User: The target is a PqqD family protein from a Bacteroidales bacterium: MTSIFNPDTIFQRQKEVVFTFLDHEIMLLNPQTGQYYSFNKVGAYIWELLAKPTSYNELIVSLQAKFDVEKEKCETDTKKFLTLLLDKHLIEIA
The starting binder is this nanobody: QVQLQESGGGLVQTGGSLRLSCKASGRTSSIYYTAWSRQAPGKQREFVASIFPGFGFKYYSGSVKGRFTVSRDNAKETVYLQMNDLKPEDSAVYYCAARTNPSDDIPDDDADYWGRGTQVTVSS

Predicted starting complex, target first:
Amino acid sequence: MTSIFNPDTIFQRQKEVVFTFLDHEIMLLNPQTGQYYSFNKVGAYIWELLAKPTSYNELIVSLQAKFDVEKEKCETDTKKFLTLLLDKHLIEIA
Amino acid sequence: QVQLQESGGGLVQTGGSLRLSCKASGRTSSIYYTAWSRQAPGKQREFVASIFPGFGFKYYSGSVKGRFTVSRDNAKETVYLQMNDLKPEDSAVYYCAARTNPSDDIPDDDADYWGRGTQVTVSS
Repeated sequence: MTSIFNPDTIFQRQKEVVFTFLDHEIMLLNPQTGQYYSFNKVGAYIWELLAKPTSYNELIVSLQAKFDVEKEKCETDTKKFLTLLLDKHLIEIA
Repeated sequence: QVQLQESGGGLVQTGGSLRLSCKASGRTSSIYYTAWSRQAPGKQREFVASIFPGFGFKYYSGSVKGRFTVSRDNAKETVYLQMNDLKPEDSAVYYCAARTNPSDDIPDDDADYWGRGTQVTVSS
């Protein structure tokens, strides 16, 4: 599945997801399933970046600029997170 | 192989609190996420909450939102379920479950490994 993480792959939010920010975290609701989700400040930042369609490369560059993290670790963690978001239908590939 | 051991269940009065623990051992690096499910007598097992590595990703059933919190201590390989404001309908055997790979279409109440369960009984 490494092909979905090409630098130019574009991700975007599923438009029906409802969300609100609480302190350092974000709460999300899929109204079709009634399921709730929570992310910490890093996950919330990724969600903010996805307010518009955003490439994988743009996500990584933005995360490294914000959080002073190694590129390899950033990519490993971000790929897992994006996979979860896709699996739960919170985001989609544009 | 992954082994999961639940603890912390017991008898508590309505409005009370309990914290469940799920200790993982074996090939724990293969765990993709850890979840809590519960089953009351005569009912189907239902999803309660899950936690994924990274980004504090947590996911809850609507029935427990606001009352339960899942968390993880990576050093101890332990996932916790903090249960507050307990109600009689929360009485069930609580199971810890783990999945080792992402799945696009498998229901949230399906997993590769299951613990033996711990009983929670909430009296009125």
How does it sit on the target?

Reply: Numbering runs sequentially along each chain, without an antibody scheme. The binder's CDR2 region lies along a target strand, with backbone hydrogen bonds from binder Tyr60, Lys58 and Phe55 to target Tyr36, Ser38 and Asn40. Binder Phe55 and Phe57 pack into a largely hydrophobic surface around target Phe81, while Tyr32 and Phe52 rest on target Leu84. In CDR3, Asp104 lies near the target's like-charged Asp87, and Asp108 forms a salt bridge with target Lys88.

All structures and outcomes here are predictions, with no binding measurements behind them. Each candidate mutates the binder and is compared with the best design so far.

User: What happens with Phe55Asp and Asp108Glu?

Reply: Phe55 packs against target Val42, Gly43, Ile46, Asp77, Thr78 and Phe81, and Asp108 pairs with target Lys88. The candidate comes out far behind in the prediction, with no reliable pose. Glutamate keeps the charge at 108, so the likelier problem is putting a carboxylate in a greasy pocket beside target Asp77.

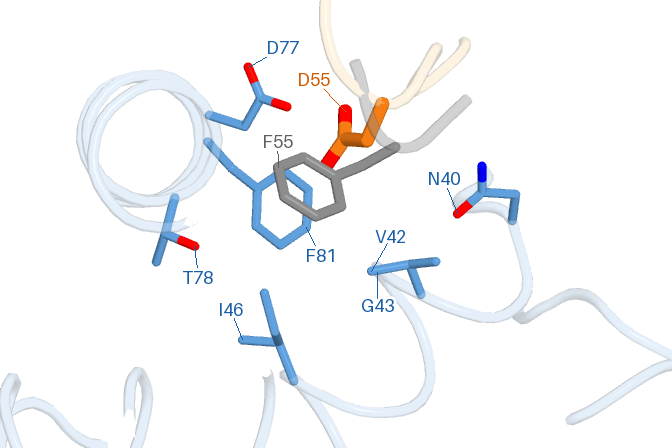
Phe55Asp, overlaid on the earlier pose near target Val42, Asp77 and Phe81, with the old side chain gray, the new one orange and target residues blue. Only one of the repeated predictions is pictured each time, with dashes for its possible hydrogen bonds; the text counts only contacts that most of the models share.

User: And Phe55Pro with Phe57His?

Reply: This replaces the pocket residue along with Phe57, which touches target Tyr37, Phe39, Phe81 and Leu84. Predicted affinity decreases sharply, and the binder cannot be placed with confidence. Proline has no backbone NH and histidine is more polar than phenylalanine, so both backbone pairing and packing may suffer.

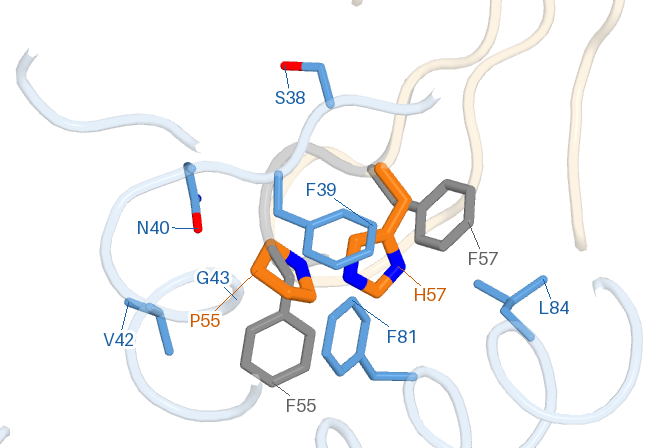
Phe55Pro and Phe57His, overlaid on the earlier pose near target Phe39, Asn40 and Phe81.

User: What about Phe55Lys and Tyr59His?

Reply: Phe55 fills its pocket, while Tyr59 hydrogen-bonds to target Gln35 and packs against target Tyr37 and Lys88. The prediction puts this candidate far behind, without a dependable pose. Burying lysine's charge is probably costly, though histidine may contribute.

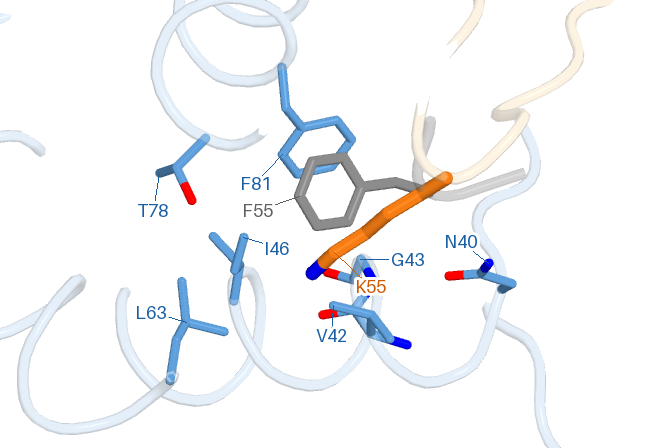
Phe55Lys, overlaid on the earlier pose near target Val42, Ile46 and Phe81.

User: How do Gly54Ala and Arg99Ser fare?

Reply: Neither original residue touches the target consistently. Predicted affinity increases, making this the best design so far, and both mutations carry forward. Ala54 packs against target Lys80 and Phe81, Phe57 gains contact with target Lys88, and Ser99 makes no lasting contact. The added methyl plausibly fills a small gap, but its effect cannot be separated from that of Ser99.

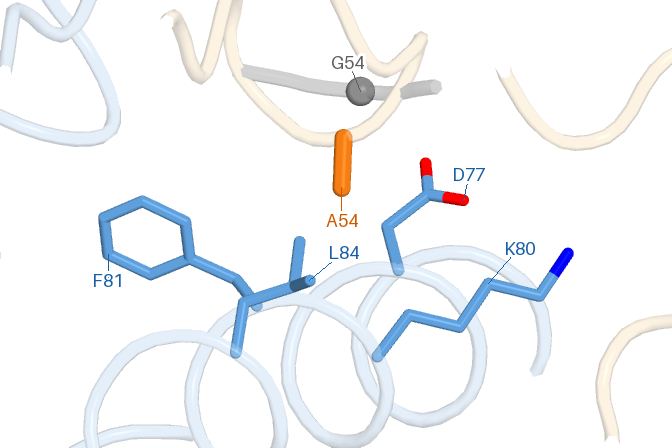
Gly54Ala beside target Asp77, Lys80, Phe81 and Leu84.

User: What do Phe52Leu and Phe57Tyr do?

Reply: Phe52 rests on target Leu84. Phe57 now spans target Tyr37, Phe39, Phe81, Leu84, Leu85, Lys88 and Leu90. Predicted affinity drops steeply, leaving the pose uncertain. Tyrosine's hydroxyl may fit poorly in this hydrophobic groove, or leucine may support the loop less well than a ring.

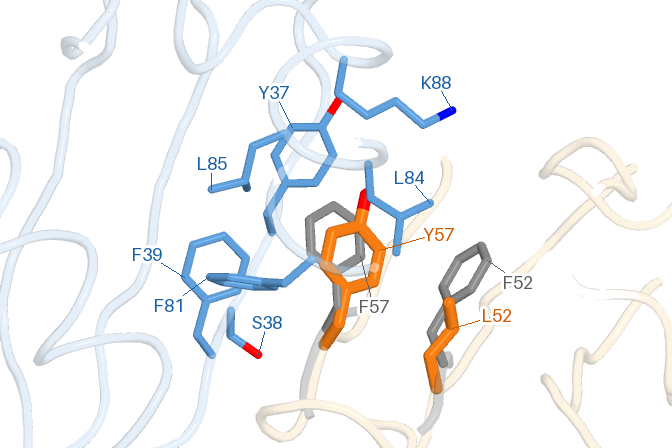
Phe52Leu and Phe57Tyr near target Phe39, Phe81, Leu84 and Leu85.

User: And Asp104Ser with Asp108Tyr?

Reply: In the best design so far, neither aspartate holds a steady target contact. The prediction is about level, so the pair is not kept. Neither replacement engages the target, which may explain the indifference, and Phe57 loses its contact with target Lys88.

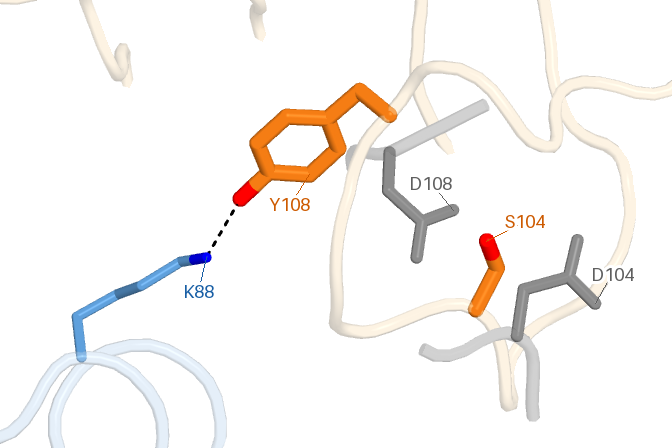
Asp104Ser and Asp108Tyr, with target Lys88.

User: What about Phe57Thr and Tyr59Leu?

Reply: Phe57 occupies the groove, and Tyr59 lies against target Gln35, Tyr37 and Lys88. Predicted affinity is essentially unchanged, and the best design so far stays. Thr57 touches only target Phe39 and Leu84, while Leu59 packs on target Gln35 and Tyr37 without the hydrogen bond. The contacts do not explain why these losses are tolerated.

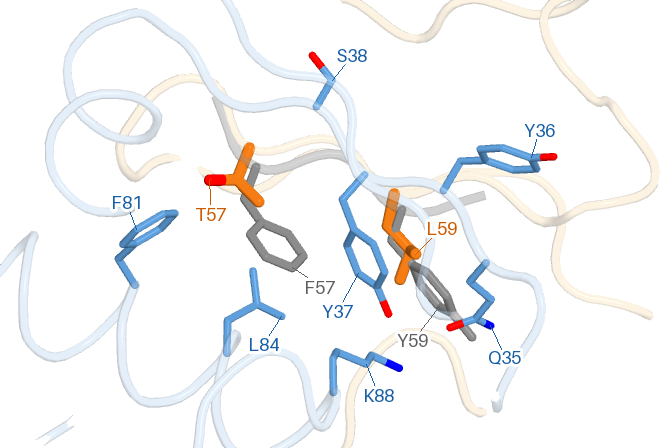
Phe57Thr and Tyr59Leu near target Gln35, Tyr37 and Leu84.

User: How about Ile106Leu and Pro107Glu?

Reply: Ile106 packs against target Leu84, and Pro107 has no regular partner. This candidate comes out behind in the prediction. Glu107 forms a salt bridge with target Lys88 and Lys58 gains packing on target Ser38, but Leu106 only grazes Lys88 and Phe57 loses touch with it. Lost packing or lost proline rigidity may outweigh the new charge pair.

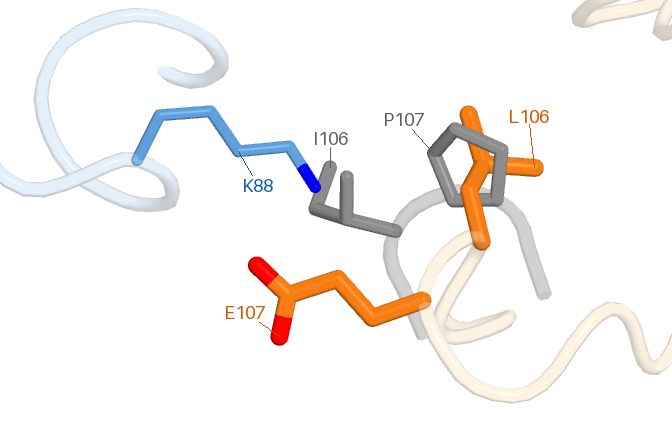
Ile106Leu and Pro107Glu near target Lys88, with the old binder overlaid on the new pose.

User: What happens with Phe55Trp and Phe57His?

Reply: These phenylalanines flank target Phe81, in the pocket and the groove respectively. Predicted affinity decreases greatly, and no convincing pose emerges. Tryptophan may be too bulky, but His57 also appears in an earlier candidate with a large predicted loss, so either could be responsible.

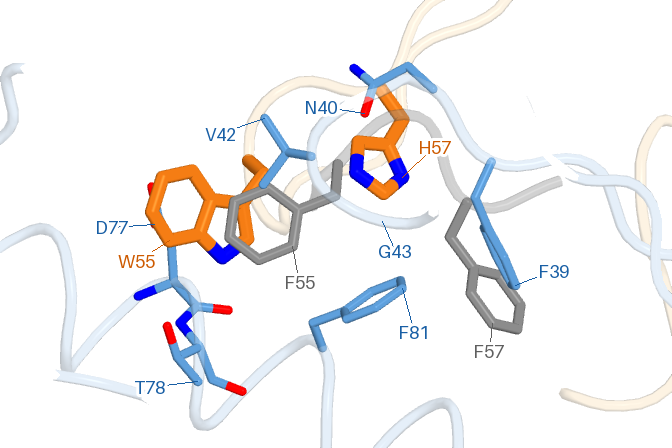
Phe55Trp and Phe57His near target Phe39, Val42 and Phe81.

User: And Ala54Tyr with Phe55Leu?

Reply: Ala54 sits against target Lys80 and Phe81, next to Phe55 in its pocket. The candidate falls behind in the prediction, and the pose shifts. Tyr54 touches target Lys73, Thr76 and Asp77, while Leu55 moves to target Phe67, Val69, Cys74 and Asp77. Both make backbone hydrogen bonds to Asp77, but the bond to target Asn40 and Phe57's contact with target Lys88 disappear. A larger residue beside a smaller anchor probably unseats the loop.

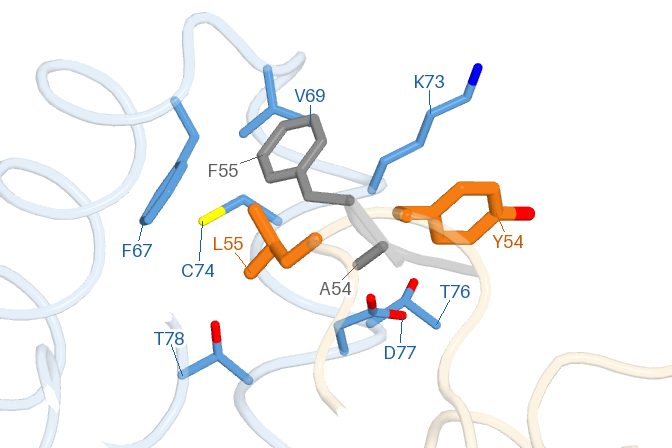
Ala54Tyr and Phe55Leu near target Phe67, Lys73 and Asp77, with the old binder overlaid on the new pose.

User: What about Ala54Asn and Phe57Leu?

Reply: Both original residues pack against target Phe81, with Ala54 also touching target Lys80. Predicted affinity decreases. Asn54 trades its packing for a hydrogen bond to the backbone of target Asp77, and Leu57 keeps only target Phe39 and Leu84. Thr57 retains the same partners without a predicted penalty, which casts some suspicion on Asn54.

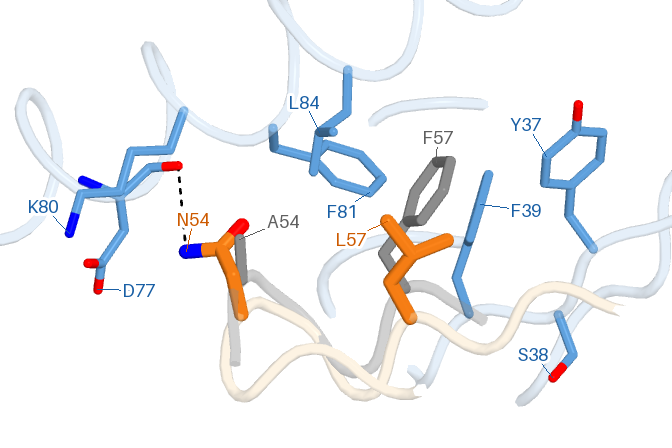
Ala54Asn and Phe57Leu near target Phe39, Asp77 and Leu84.

User: How do Ala54Lys and Phe57Asn compare?

Reply: Again the starting points are the methyl against target Lys80 and Phe81 and the ring in the groove. The candidate lands far behind in the prediction, with no trustworthy pose. Lysine may be repelled by Lys80, and asparagine's amide probably suits the hydrophobic groove poorly.

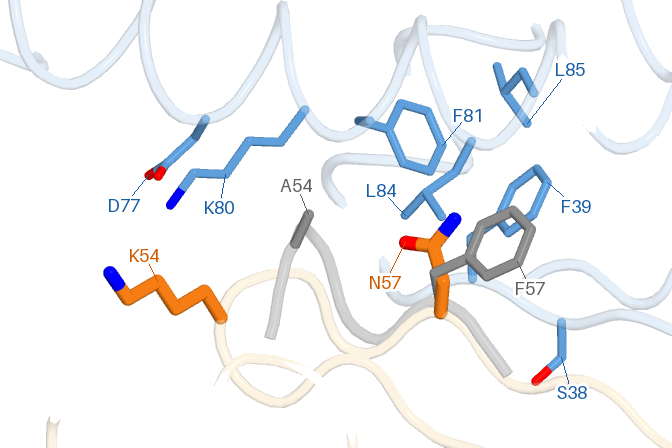
Ala54Lys and Phe57Asn, overlaid on the earlier pose near target Lys80, Phe81 and Leu84.

User: And Lys58Ile with Ile106Val?

Reply: Lys58 pairs with target Ser38 through the backbone, and Ile106 touches target Leu84. Predicted affinity holds roughly steady, so neither mutation is kept. Ile58 preserves the hydrogen bond, as a backbone interaction allows. Val106 loses its contact, suggesting that this packing contributes little.

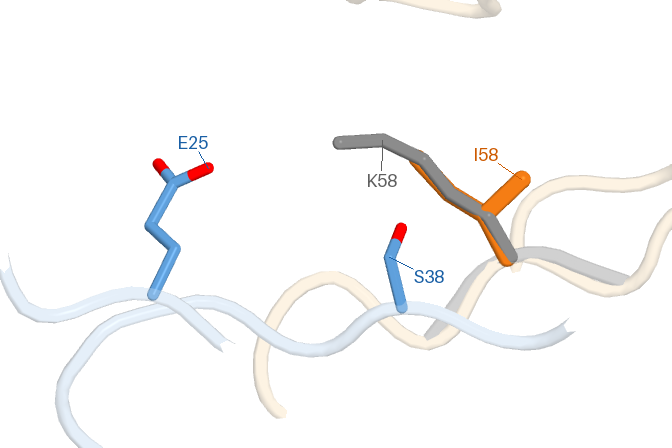
Lys58Ile near target Glu25 and Ser38.

User: What about Pro53Asp, Gly56Asn, Asp104Ser and Asp108Tyr together?

Reply: Gly56 brushes target Ser38, Phe39 and Asn40, while the others lack steady contacts. This candidate comes out ahead in the prediction and becomes the best design so far, with all four mutations retained. Asp53 forms a salt bridge with target Lys80, Tyr108 hydrogen-bonds to target Lys88, and Lys58 packs on target Ser38. Ser104 skims target Thr83 and Asp87, and Asn56 keeps glycine's light contacts.

The CDR3 pair makes little difference by itself, so the gain probably needs the CDR2 mutations. The salt bridge is a plausible source, though it is not isolated.

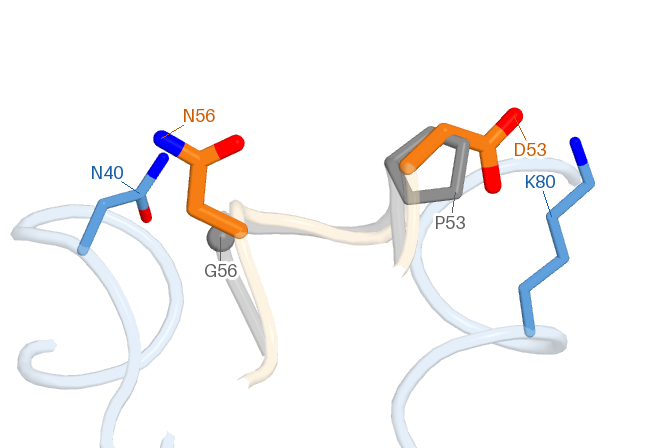
Pro53Asp and Gly56Asn near target Asn40 and Lys80.

User: What do Thr100Asp and Asn101Glu do?

Reply: Neither original CDR3 residue engages the target. The prediction barely moves, and the pair is left out. The new carboxylates also find no partner, so they are probably too distant to matter.

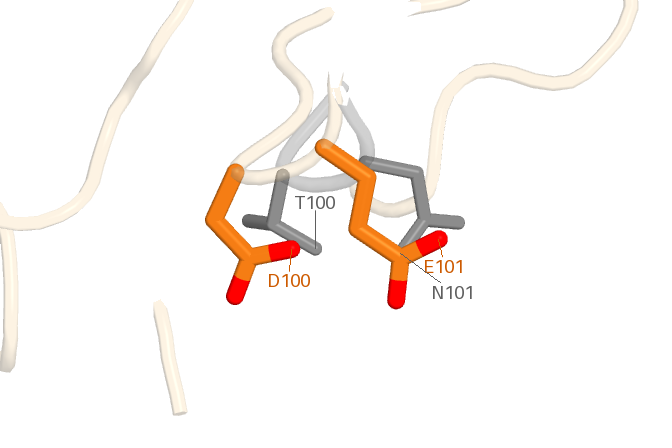
Thr100Asp and Asn101Glu, with no target residue close enough to draw.

User: And Tyr32Ser with Ile106Glu?

Reply: Tyr32 now only grazes target Lys80, and Ile106 packs on target Leu84. Predicted affinity increases, and both mutations join the best design so far. Glu106 forms a salt bridge with target Lys88, Ser104 gains a hydrogen bond to target Asp87, and Ser32 has no steady contact. Exchanging dispensable packing for polar partners probably helps, although Ser32 may share the credit.

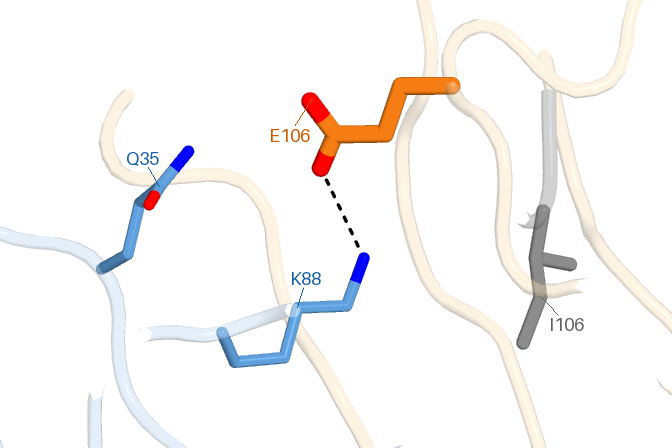
Ile106Glu near target Gln35 and Lys88, with the old binder overlaid on the new pose.

User: What about Phe55Asn, Asn56Tyr, Lys58Asn and Tyr59Ile?

Reply: Phe55 fills the pocket, Asn56 lightly touches target Ser38 to Asn40, Lys58 pairs with Ser38, and Tyr59 hydrogen-bonds to target Gln35. The candidate comes out far behind in the prediction, and its pose is unresolved. Losing the hydrophobic anchor is a likely cause, but any of these mutations could contribute.

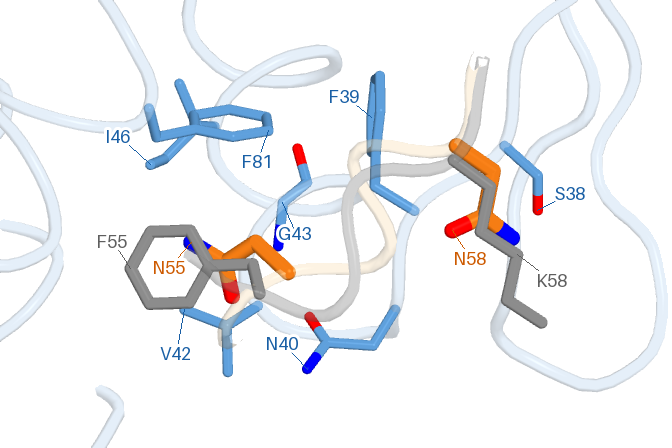
Phe55Asn and Lys58Asn, overlaid on the earlier pose near target Ser38, Val42 and Phe81.

User: Which design is best overall?

Reply: It carries Tyr32Ser, Pro53Asp, Gly54Ala, Gly56Asn, Arg99Ser, Asp104Ser, Ile106Glu and Asp108Tyr. It is far ahead of the start in the prediction, with a confidently modelled interface.
Its sequence is: QVQLQESGGGLVQTGGSLRLSCKASGRTSSISYTAWSRQAPGKQREFVASIFDAFNFKYYSGSVKGRFTVSRDNAKETVYLQMNDLKPEDSAVYYCAASTNPSSDEPYDDADYWGRGTQVTVSS

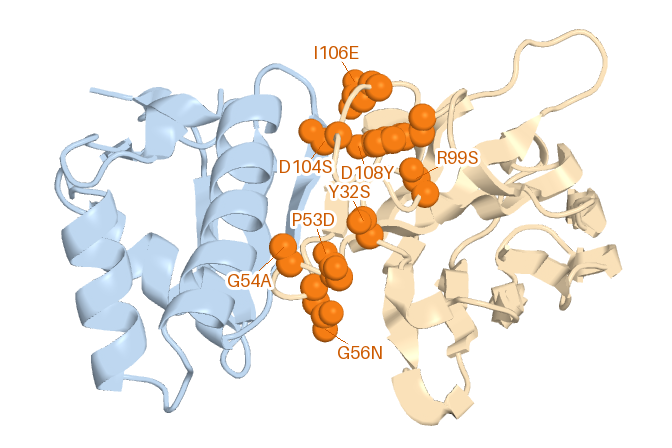
The final complex, with the target pale blue, the binder pale orange and side chains that differ from the start as orange spheres.

User: What does this target want from a binder?

Reply: The predictions favor backbone pairing with target Tyr36, Ser38 and Asn40, and phenylalanine at binder position 55 in the pocket lined by target Val42, Ile46 and Phe81. Every candidate replacing it falls behind, though always with other mutations present. Small, nonpolar Ala54 suits the space beside it. Phe52, Phe57 and Tyr59 extend the packing, although threonine at 57 with leucine at 59 is tolerated.

Around that core, the predictions favor well-placed polar partners: Asp53 for target Lys80, Glu106 and Tyr108 for target Lys88, and Ser104 for target Asp87. They discourage charged, polar or differently sized residues at 55, larger ones at 54, and combinations placing histidine, asparagine or tyrosine at 57. A new salt bridge does not guarantee a predicted gain, and adding charge away from the target appears to offer nothing.